The target was Rap1a immunity protein domain-containing protein, from Sphingomonas.

Target sequence: MKAIMLLAAILAPASVSATPTDQFIARWEAASRAPKQPGVTAEQALATPELKALVEEFFAVANEYRRQILEARAAGTPPRACPPKSLDLSIDTVLADIRSLPTTWQSRDFADSFGAALDKRYPCSANAQNT

Starting minibinder sequence: EEREFFKRLKKLAFEQFIEKFKEYKEKGGYDFSESDEKEAEKKFEKILDKDVEKYLENPGGKTEEDAVQFVSKLVIRYLLYFIFYDVSN

Predicted starting complex, target first:
Amino acid sequence: MKAIMLLAAILAPASVSATPTDQFIARWEAASRAPKQPGVTAEQALATPELKALVEEFFAVANEYRRQILEARAAGTPPRACPPKSLDLSIDTVLADIRSLPTTWQSRDFADSFGAALDKRYPCSANAQNT
Amino acid sequence: EEREFFKRLKKLAFEQFIEKFKEYKEKGGYDFSESDEKEAEKKFEKILDKDVEKYLENPGGKTEEDAVQFVSKLVIRYLLYFIFYDVSN
């Protein structure tokens, strides 16, 4: 009886943000394009908790994507994608790539859409794992 | 004057978000040397300087809100550049 509850606790999902794609994009656009409010300096606008949280979520999503690539290579399996070293990619390009995915992706986690967009942009060659 | 305002805003934004990146770098076990990091920063600074000059040369009106947006996007480009620095080809 008690062993079933222990297994459920072990199977608890990892603490990964589950922000839907359309919600992340809307929050980013609102936070990064908000007009300056009376009495708020530009420095204070950059320090808002909402903008900070969005940047941190984006970082966590990108770092998890990186981690998956490195883990596959360490295991000797094909990575999901082959992005270049020191990627120079703007968030505008990332969001445009995501918007080019089928619309069903808008309700999926932003982490999934980010990964799908970058997978499409940076496919591995047939011999990527040999280099 | 506009350049000086923009430099202050950029510095503040990078300090706030780069501090987070360095924290994750230490936890994530990024495997690159201090000299590799310094070289990558020089290369990124060249790219950044070009984009900043292009932004400042724009004759259209640039509000403080436009500057906040531009700097926020620069932070994202910086984070992506360094997150993938140690991804071997």

All structures and outcomes described here were predicted by a computational model, and none was verified by measurement.

The first mutant of the binder was I76→M + D86→F. I76 had rested against target W28, V55, F58 and I91, and D86 had formed a salt bridge with target R66. What the pair did to predicted binding was leave it about as it was, so the starting design remained the baseline. M76 kept the same hydrophobic partners, suggesting that the pocket accepted a flexible side chain, while F86 only grazed target R66.

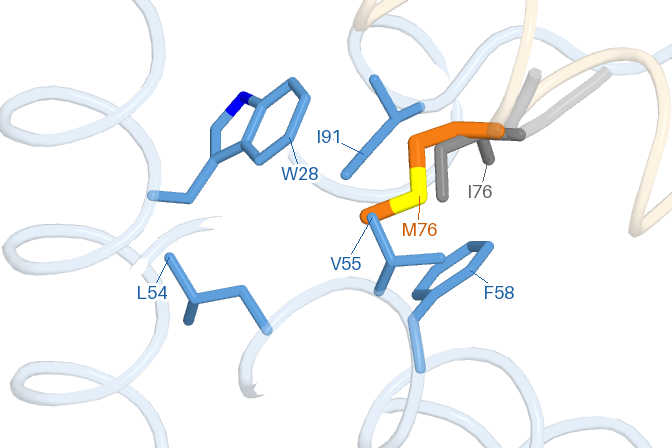
I76→M among target W28, V55, F58 and I91, with the old side chain gray, the new one orange and target residues blue. These views use one predicted model apiece and draw its polar contacts as dashes; the text counts only contacts that most of the models share.

R77→K + Y81→K altered the binder's third helix, where R77 had paired with target D88 and Y81 had touched target S86 and shared a backbone hydrogen bond with L87. The effect on predicted target engagement was negligible, and the baseline stood. K77 kept the salt bridge, consistent with either positive side chain serving there, though K81 hardly reached target L87.

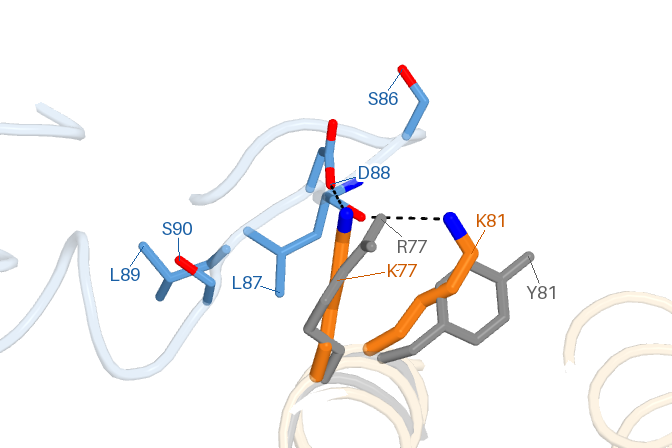
R77→K + Y81→K beside the target stretch from S86 to S90.

Next came L9→Y + D86→W. L9, in the binder's first helix, had lain against target A42, E43 and L46, and D86 had paired with target R66. Engineered into the baseline, these mutations loosened predicted binding and were dropped. Y9 retained only target A42, and W86 lost the salt bridge. Since that bridge had been lost before at no evident cost, a poorly fitting tyrosine seemed the likelier cause.

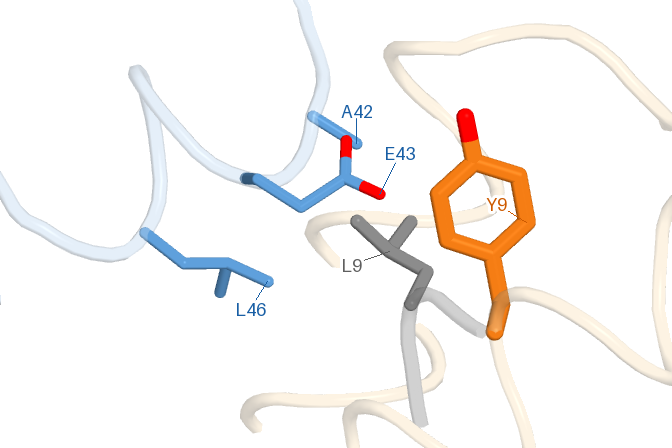
L9→Y near target A42, E43 and L46.

In Y30→M + V68→A + L79→F, binder Y30 had contacted target R66, V68 had met target A42 and L46, and L79 had met target F59. What these mutations did was leave modelled binding much the same, and none was kept. A68 and F79 held their partners, while M30 merely brushed target N63. Positions 68 and 79 apparently allowed some variation in nonpolar size.

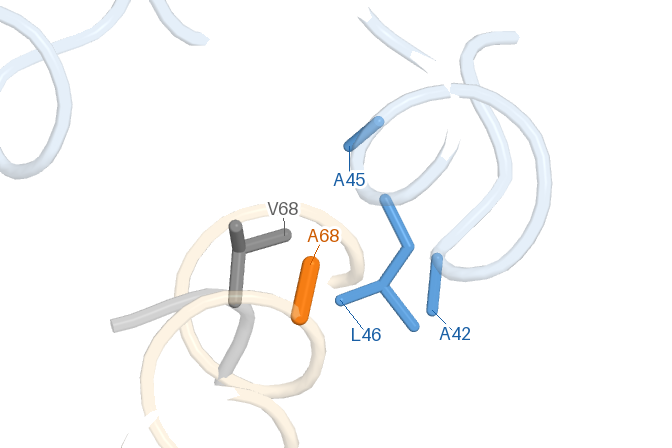
V68→A facing target A42, A45 and L46.

Y30→I + K73→D + S88→N followed. Binder Y30 had leaned on target R66, K73 had formed a salt bridge with target D92, and the S88 backbone had bonded to target R73. Predicted engagement was comparable to the baseline, which stayed. I30 still met target R66, D73 hydrogen-bonded to the backbone of target I91, and N88 bonded to target R73 and the P83 backbone. These bonds may have offset the lost salt bridge.

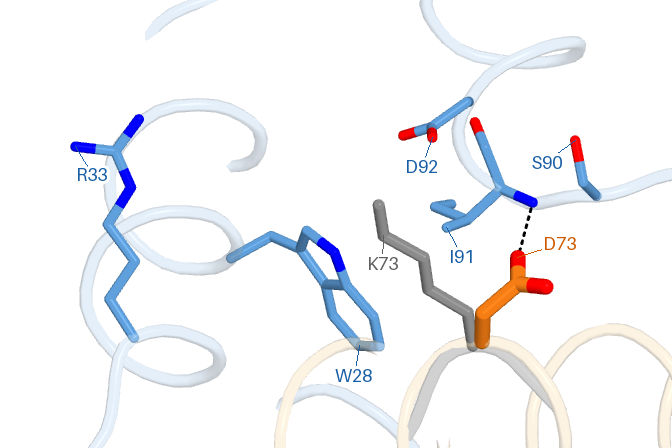
K73→D near target S90, I91 and D92.

E65→K + L80→A changed two sites on the binder's third helix. E65 had met target P35 and hydrogen-bonded to the K36 backbone, while L80 had nestled among target F58, L89 and F114. Built into the baseline, the pair greatly loosened predicted binding and was discarded. The model could not place the binder reliably. Alanine may have left a hydrophobic cavity, or lysine may have been repelled by target K36.

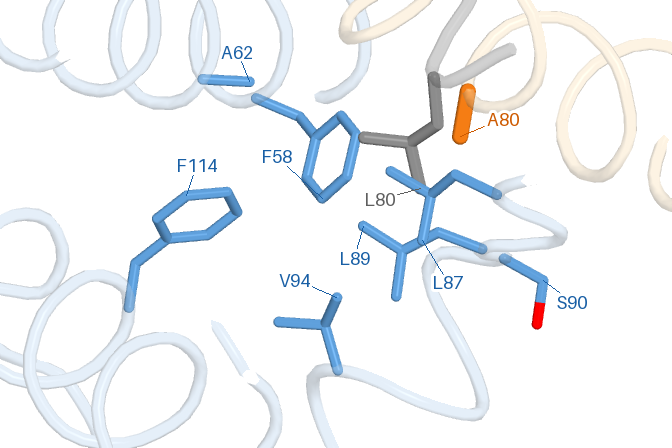
L80→A among target F58, L89 and F114.

The next mutant was F17→M + R77→E + V87→D. Binder F17 had touched target K52 and V55, R77 had paired with target D88, and V87 had rested on target R66. What the combination did to predicted binding was weaken it severely, and it was dropped. No dependable bound structure emerged. Repulsion between binder E77 and target D88 was plausible, but could not be separated from the other changes.

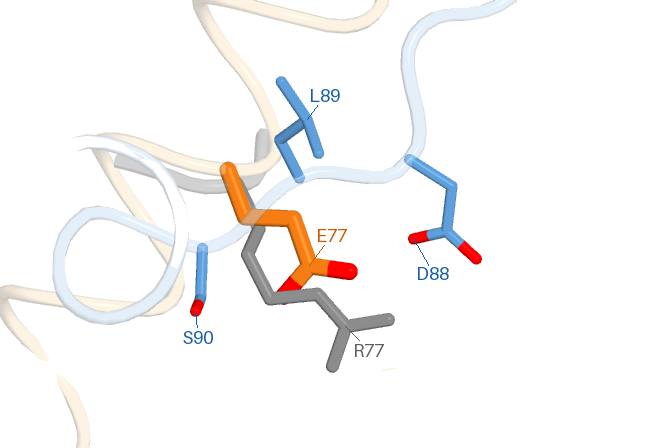
R77→E opposite target D88, L89 and S90.

I76→M + I83→V + D86→N came next. Binder I76 had occupied the pocket beside target W28 and F58, I83 had met target F59, A62 and R66, and D86 had paired with target R66. Predicted engagement improved, and this mutant became the baseline. M76 kept its partners, V83 added target N63, and N86 lay against target K85, bonding backbone to backbone. Binder F84 also gained target A62 and F114. A reseating of the helix end and tail may have helped, though no mutation was tested alone.

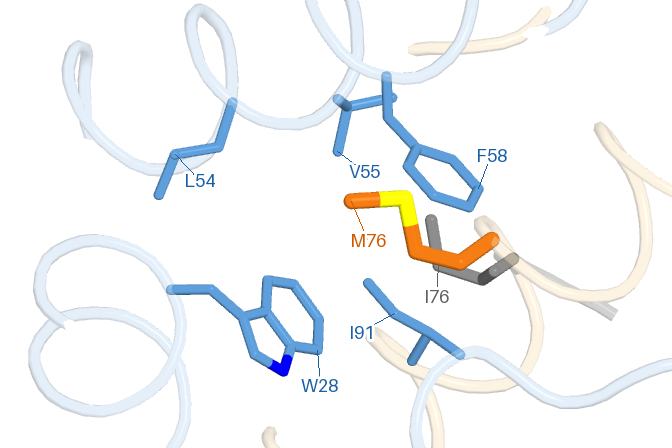
I76→M surrounded by target W28, L54, V55, F58 and I91.

In R8→N + E65→D + V68→E, binder R8 had formed a salt bridge with target E43, E65 had met target P35 and K36, and V68 had sat against target A42, A45 and L46. Introduced into the baseline, the mutations sharply loosened predicted binding and were set aside. The binder's placement became uncertain. Pressing a carboxylate into a nonpolar patch was probably costly, and losing the arginine or shortening binder residue 65 could have added to that.

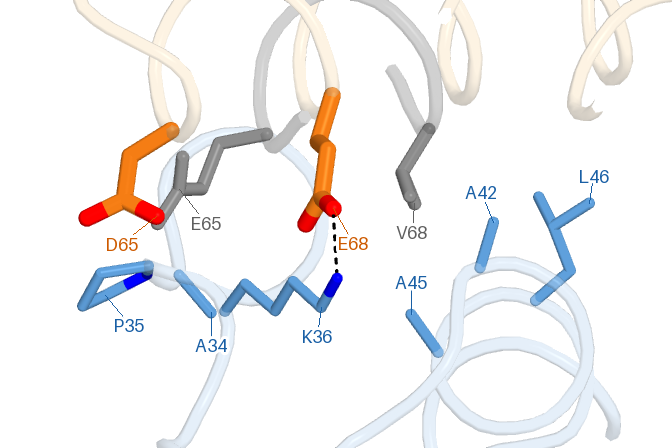
E65→D + V68→E near target P35, K36, A42, A45 and L46.

Q16→D + F17→Y + K20→R lay along the binder's first helix. Q16 had touched target A47, F17 target K52 and V55, and K20 target E56. What they did to computed binding was leave it essentially unchanged, and the baseline held. D16 formed a salt bridge with target K52, R20 formed one with target E56, and Y17 bonded to the target L46 backbone. Desolvation, or the nearness of R20 to positive target K52, may have cancelled these gains.

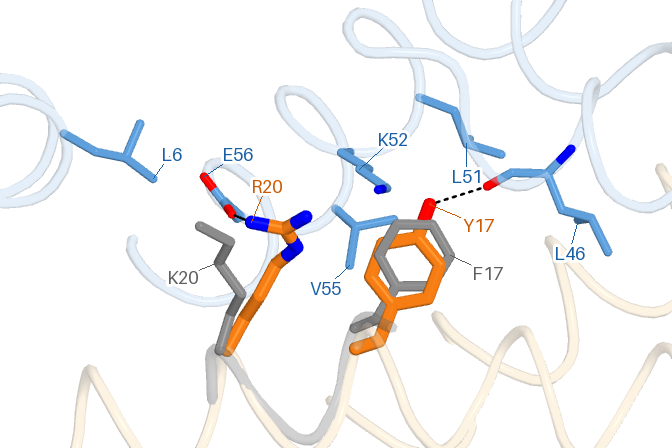
F17→Y + K20→R beside target L46, K52, V55 and E56.

K20→D + F32→M + S88→M followed. Binder K20 had met target E56, F32 had grazed target R66, and S88 had hydrogen-bonded to target R73 and P83. Modelled engagement was comparable to the baseline, so nothing was carried forward. D20 paired with target K52, M32 made no lasting contact, and M88 spread over target R73, P79, C82 and P83. That packing perhaps only replaced serine's bond to target P83.

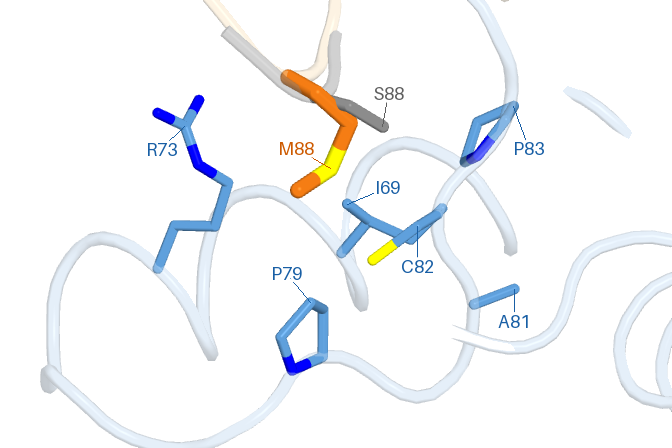
S88→M near target R73, P79, C82 and P83.

In R8→L + K20→F + D31→N, binder R8 had paired with target E43, K20 had touched target E56, and D31 had skimmed target R66. Engineered into the baseline, this set loosened predicted binding and was not kept. F20 lay against target K52, V55 and E56, but L8 had no steady partner, and binder F5 and L9 both left target A42. The start of the first helix may have lost its anchoring.

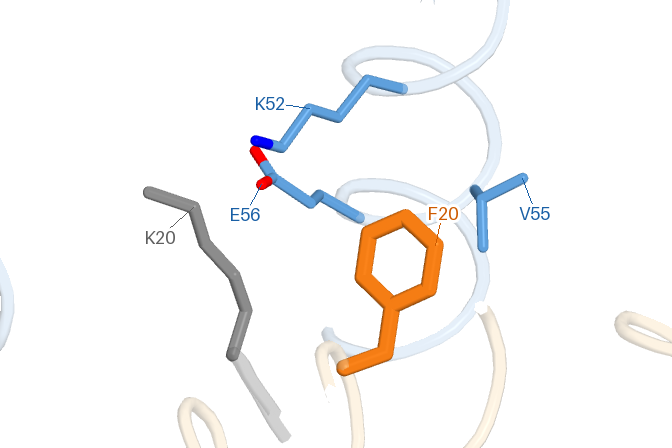
K20→F opposite target K52, V55 and E56.

F5→Y + S88→M changed both ends of the binder, where F5 had rested on target A42 and S88 had bonded to target R73 and P83. What the pair did was leave predicted binding roughly level, and the baseline stayed. Y5 made only glancing contact, and M88 again covered target R73, P79, C82 and P83. Extra nonpolar contact at the tail seemed to offer little.

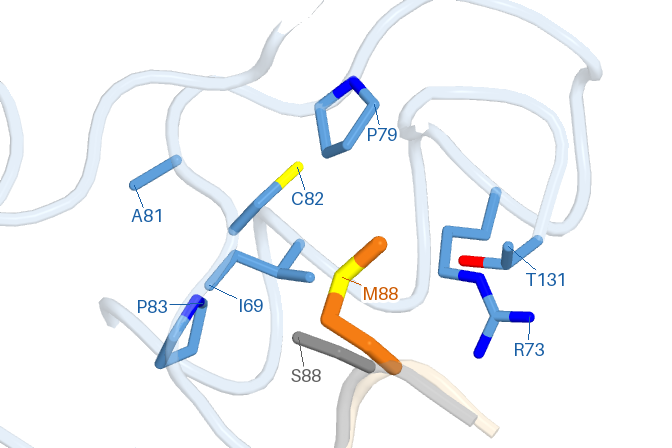
S88→M with target I69, R73, P79, C82 and P83.

Next was Y30→R + E65→Q + R77→P. Binder Y30 had leaned on target R66, E65 had met target P35 and K36, and R77 had paired with target D88. Predicted engagement was greatly reduced relative to the baseline, and the mutant was discarded. There was no trustworthy complex to inspect. Proline removed a positive charge and probably distorted the third helix, while binder R30 may have repelled target R66.

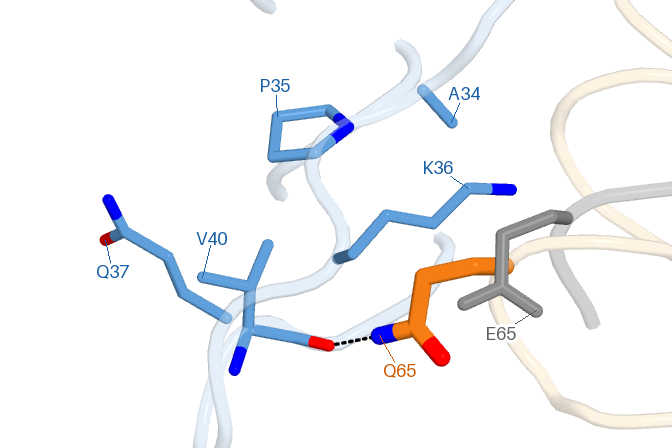
E65→Q beside target P35, K36 and Q37.

In L9→Y + V68→A + L79→A, binder L9 and V68 had shared the patch around target A42 and L46, and L79 had touched target F59. Placed in the baseline, the mutations loosened modelled binding and were dropped. Y9 and A68 each kept only target A42, while A79 still reached target F59. Thinner coverage of target L46 was a likely cause, echoing the earlier mutant containing L9→Y.

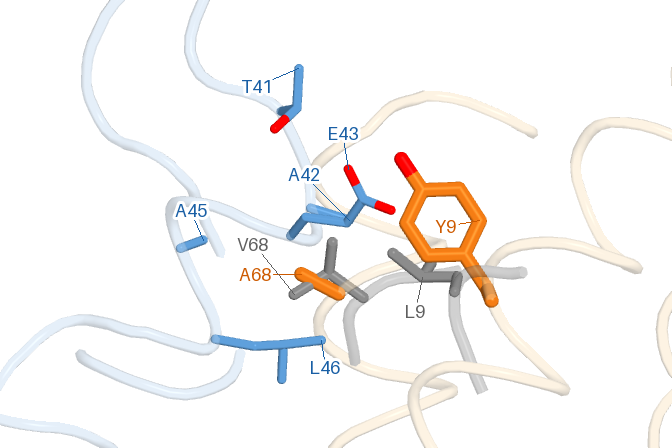
L9→Y + V68→A around target A42, E43, A45 and L46.

L12→K + S88→N followed. Binder L12 had lain against target E43, and S88 had hydrogen-bonded to target R73 and P83. What the pair did to predicted binding was strengthen it, and both mutations entered the baseline. K12 still touched target E43, and N88 rested on target C82. Lysine plausibly suited an acidic neighbor better than leucine, but no salt bridge appeared, and the contacts did not clearly explain the gain.

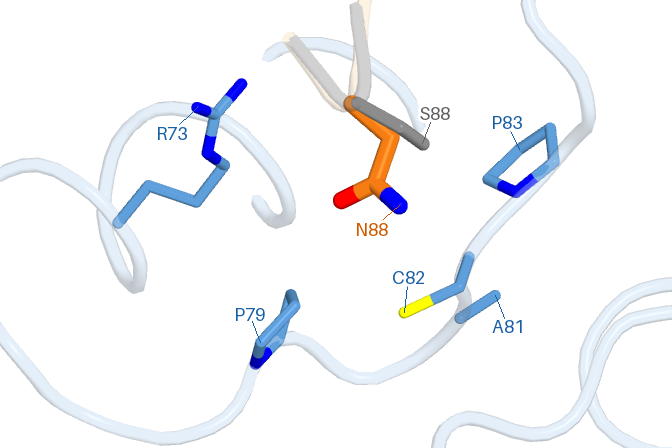
S88→N near target R73, C82 and P83.

In D36→E + A67→K + N89→K, binder D36 and A67 had lacked stable target contacts, and the N89 backbone had bonded to target R73. Predicted engagement was reduced relative to the baseline, which was retained. E36 stayed out of the interface, K89 kept the backbone bond, and K67 reached target A42. Binder L9, K12 and F17 each lost a contact, suggesting that K67 might have crowded the first helix.

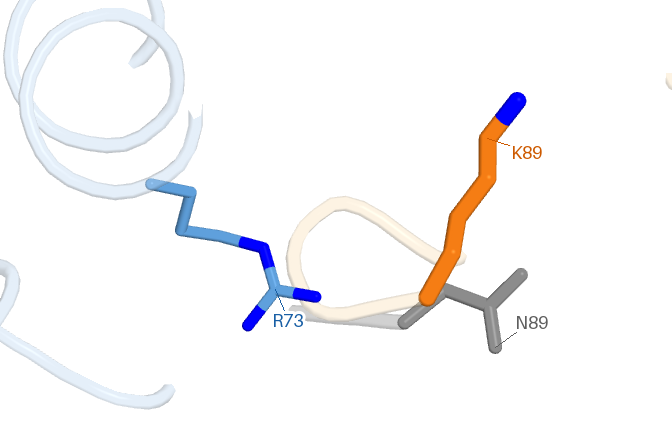
N89→K beside target R73.

In Y24→L + Y30→I + R77→K, binder Y24 had touched target F59, Y30 had met target R66, and R77 had paired with target D88. Engineered into the baseline, the mutations tightened predicted binding and were kept. L24 stayed on target F59, I30 spanned target F59, N63 and R66, and K77 added target L89 and S90 to its salt bridge. The binder G28 backbone also bonded to target N63. Replacing both tyrosines may have let this region settle closer, since Y30→I and R77→K had each appeared in other combinations without net benefit.

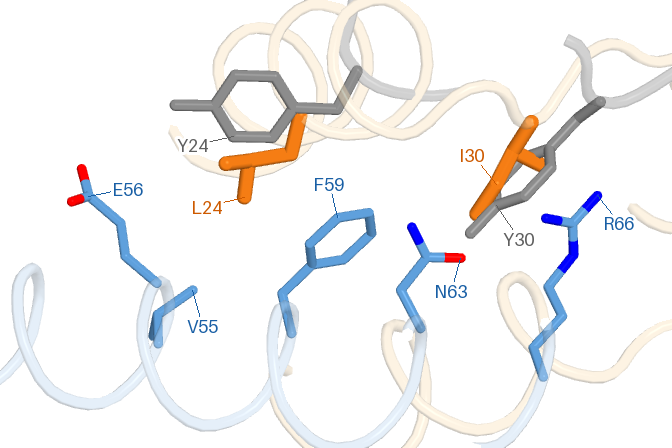
Y24→L + Y30→I facing target F59, N63 and R66.

That mutant was the best design overall, with a confidently modelled interface and predicted binding far better than the start. It carried L12→K + Y24→L + Y30→I + I76→M + R77→K + I83→V + D86→N + S88→N.

Final sequence: EEREFFKRLKKKAFEQFIEKFKELKEKGGIDFSESDEKEAEKKFEKILDKDVEKYLENPGGKTEEDAVQFVSKLVMKYLLYFVFYNVNN

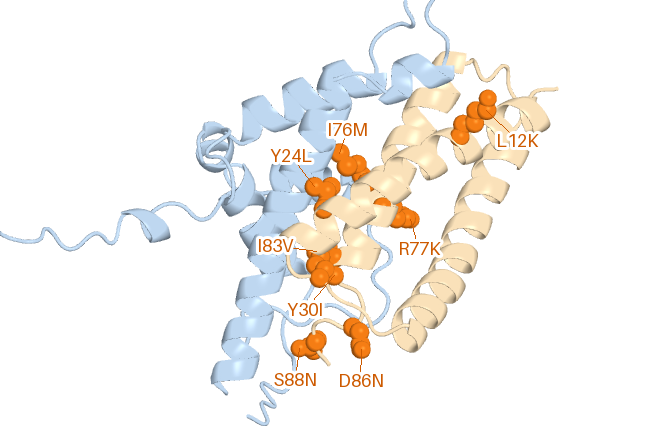
The whole final complex, with the target pale blue, the binder pale orange and side chains that differ from the start as orange spheres.

The predictions favored a binder whose third helix laid a hydrophobic face along the target. Binder M76, L79, L80, V83 and F84 covered the surface formed by target W28, V55, F58, F59, A62 and F114, while binder L9 and V68 supplied aliphatic packing at target A42 and L46. Aliphatic residues at binder positions 24 and 30 were favored together near target F59.

Around this core, the predictions favored a positive residue at binder position 77 opposite target D88, and retention of binder E65 beside target P35 and K36, although E65 was only ever changed alongside other suspect mutations. The preferred tail was polar, with binder N86 bonding to the target K85 backbone and, in the final model, binder N88 bonding to target R73. Binder positions 20 and 73 tolerated either charge.

The binder changes to avoid, all judged from combinations, were tyrosine at 9, lysine at 67, an acid at 68, an acid or proline at 77, alanine at 80 and loss of R8. Added salt bridges or packing at the rim did not reliably improve predicted binding.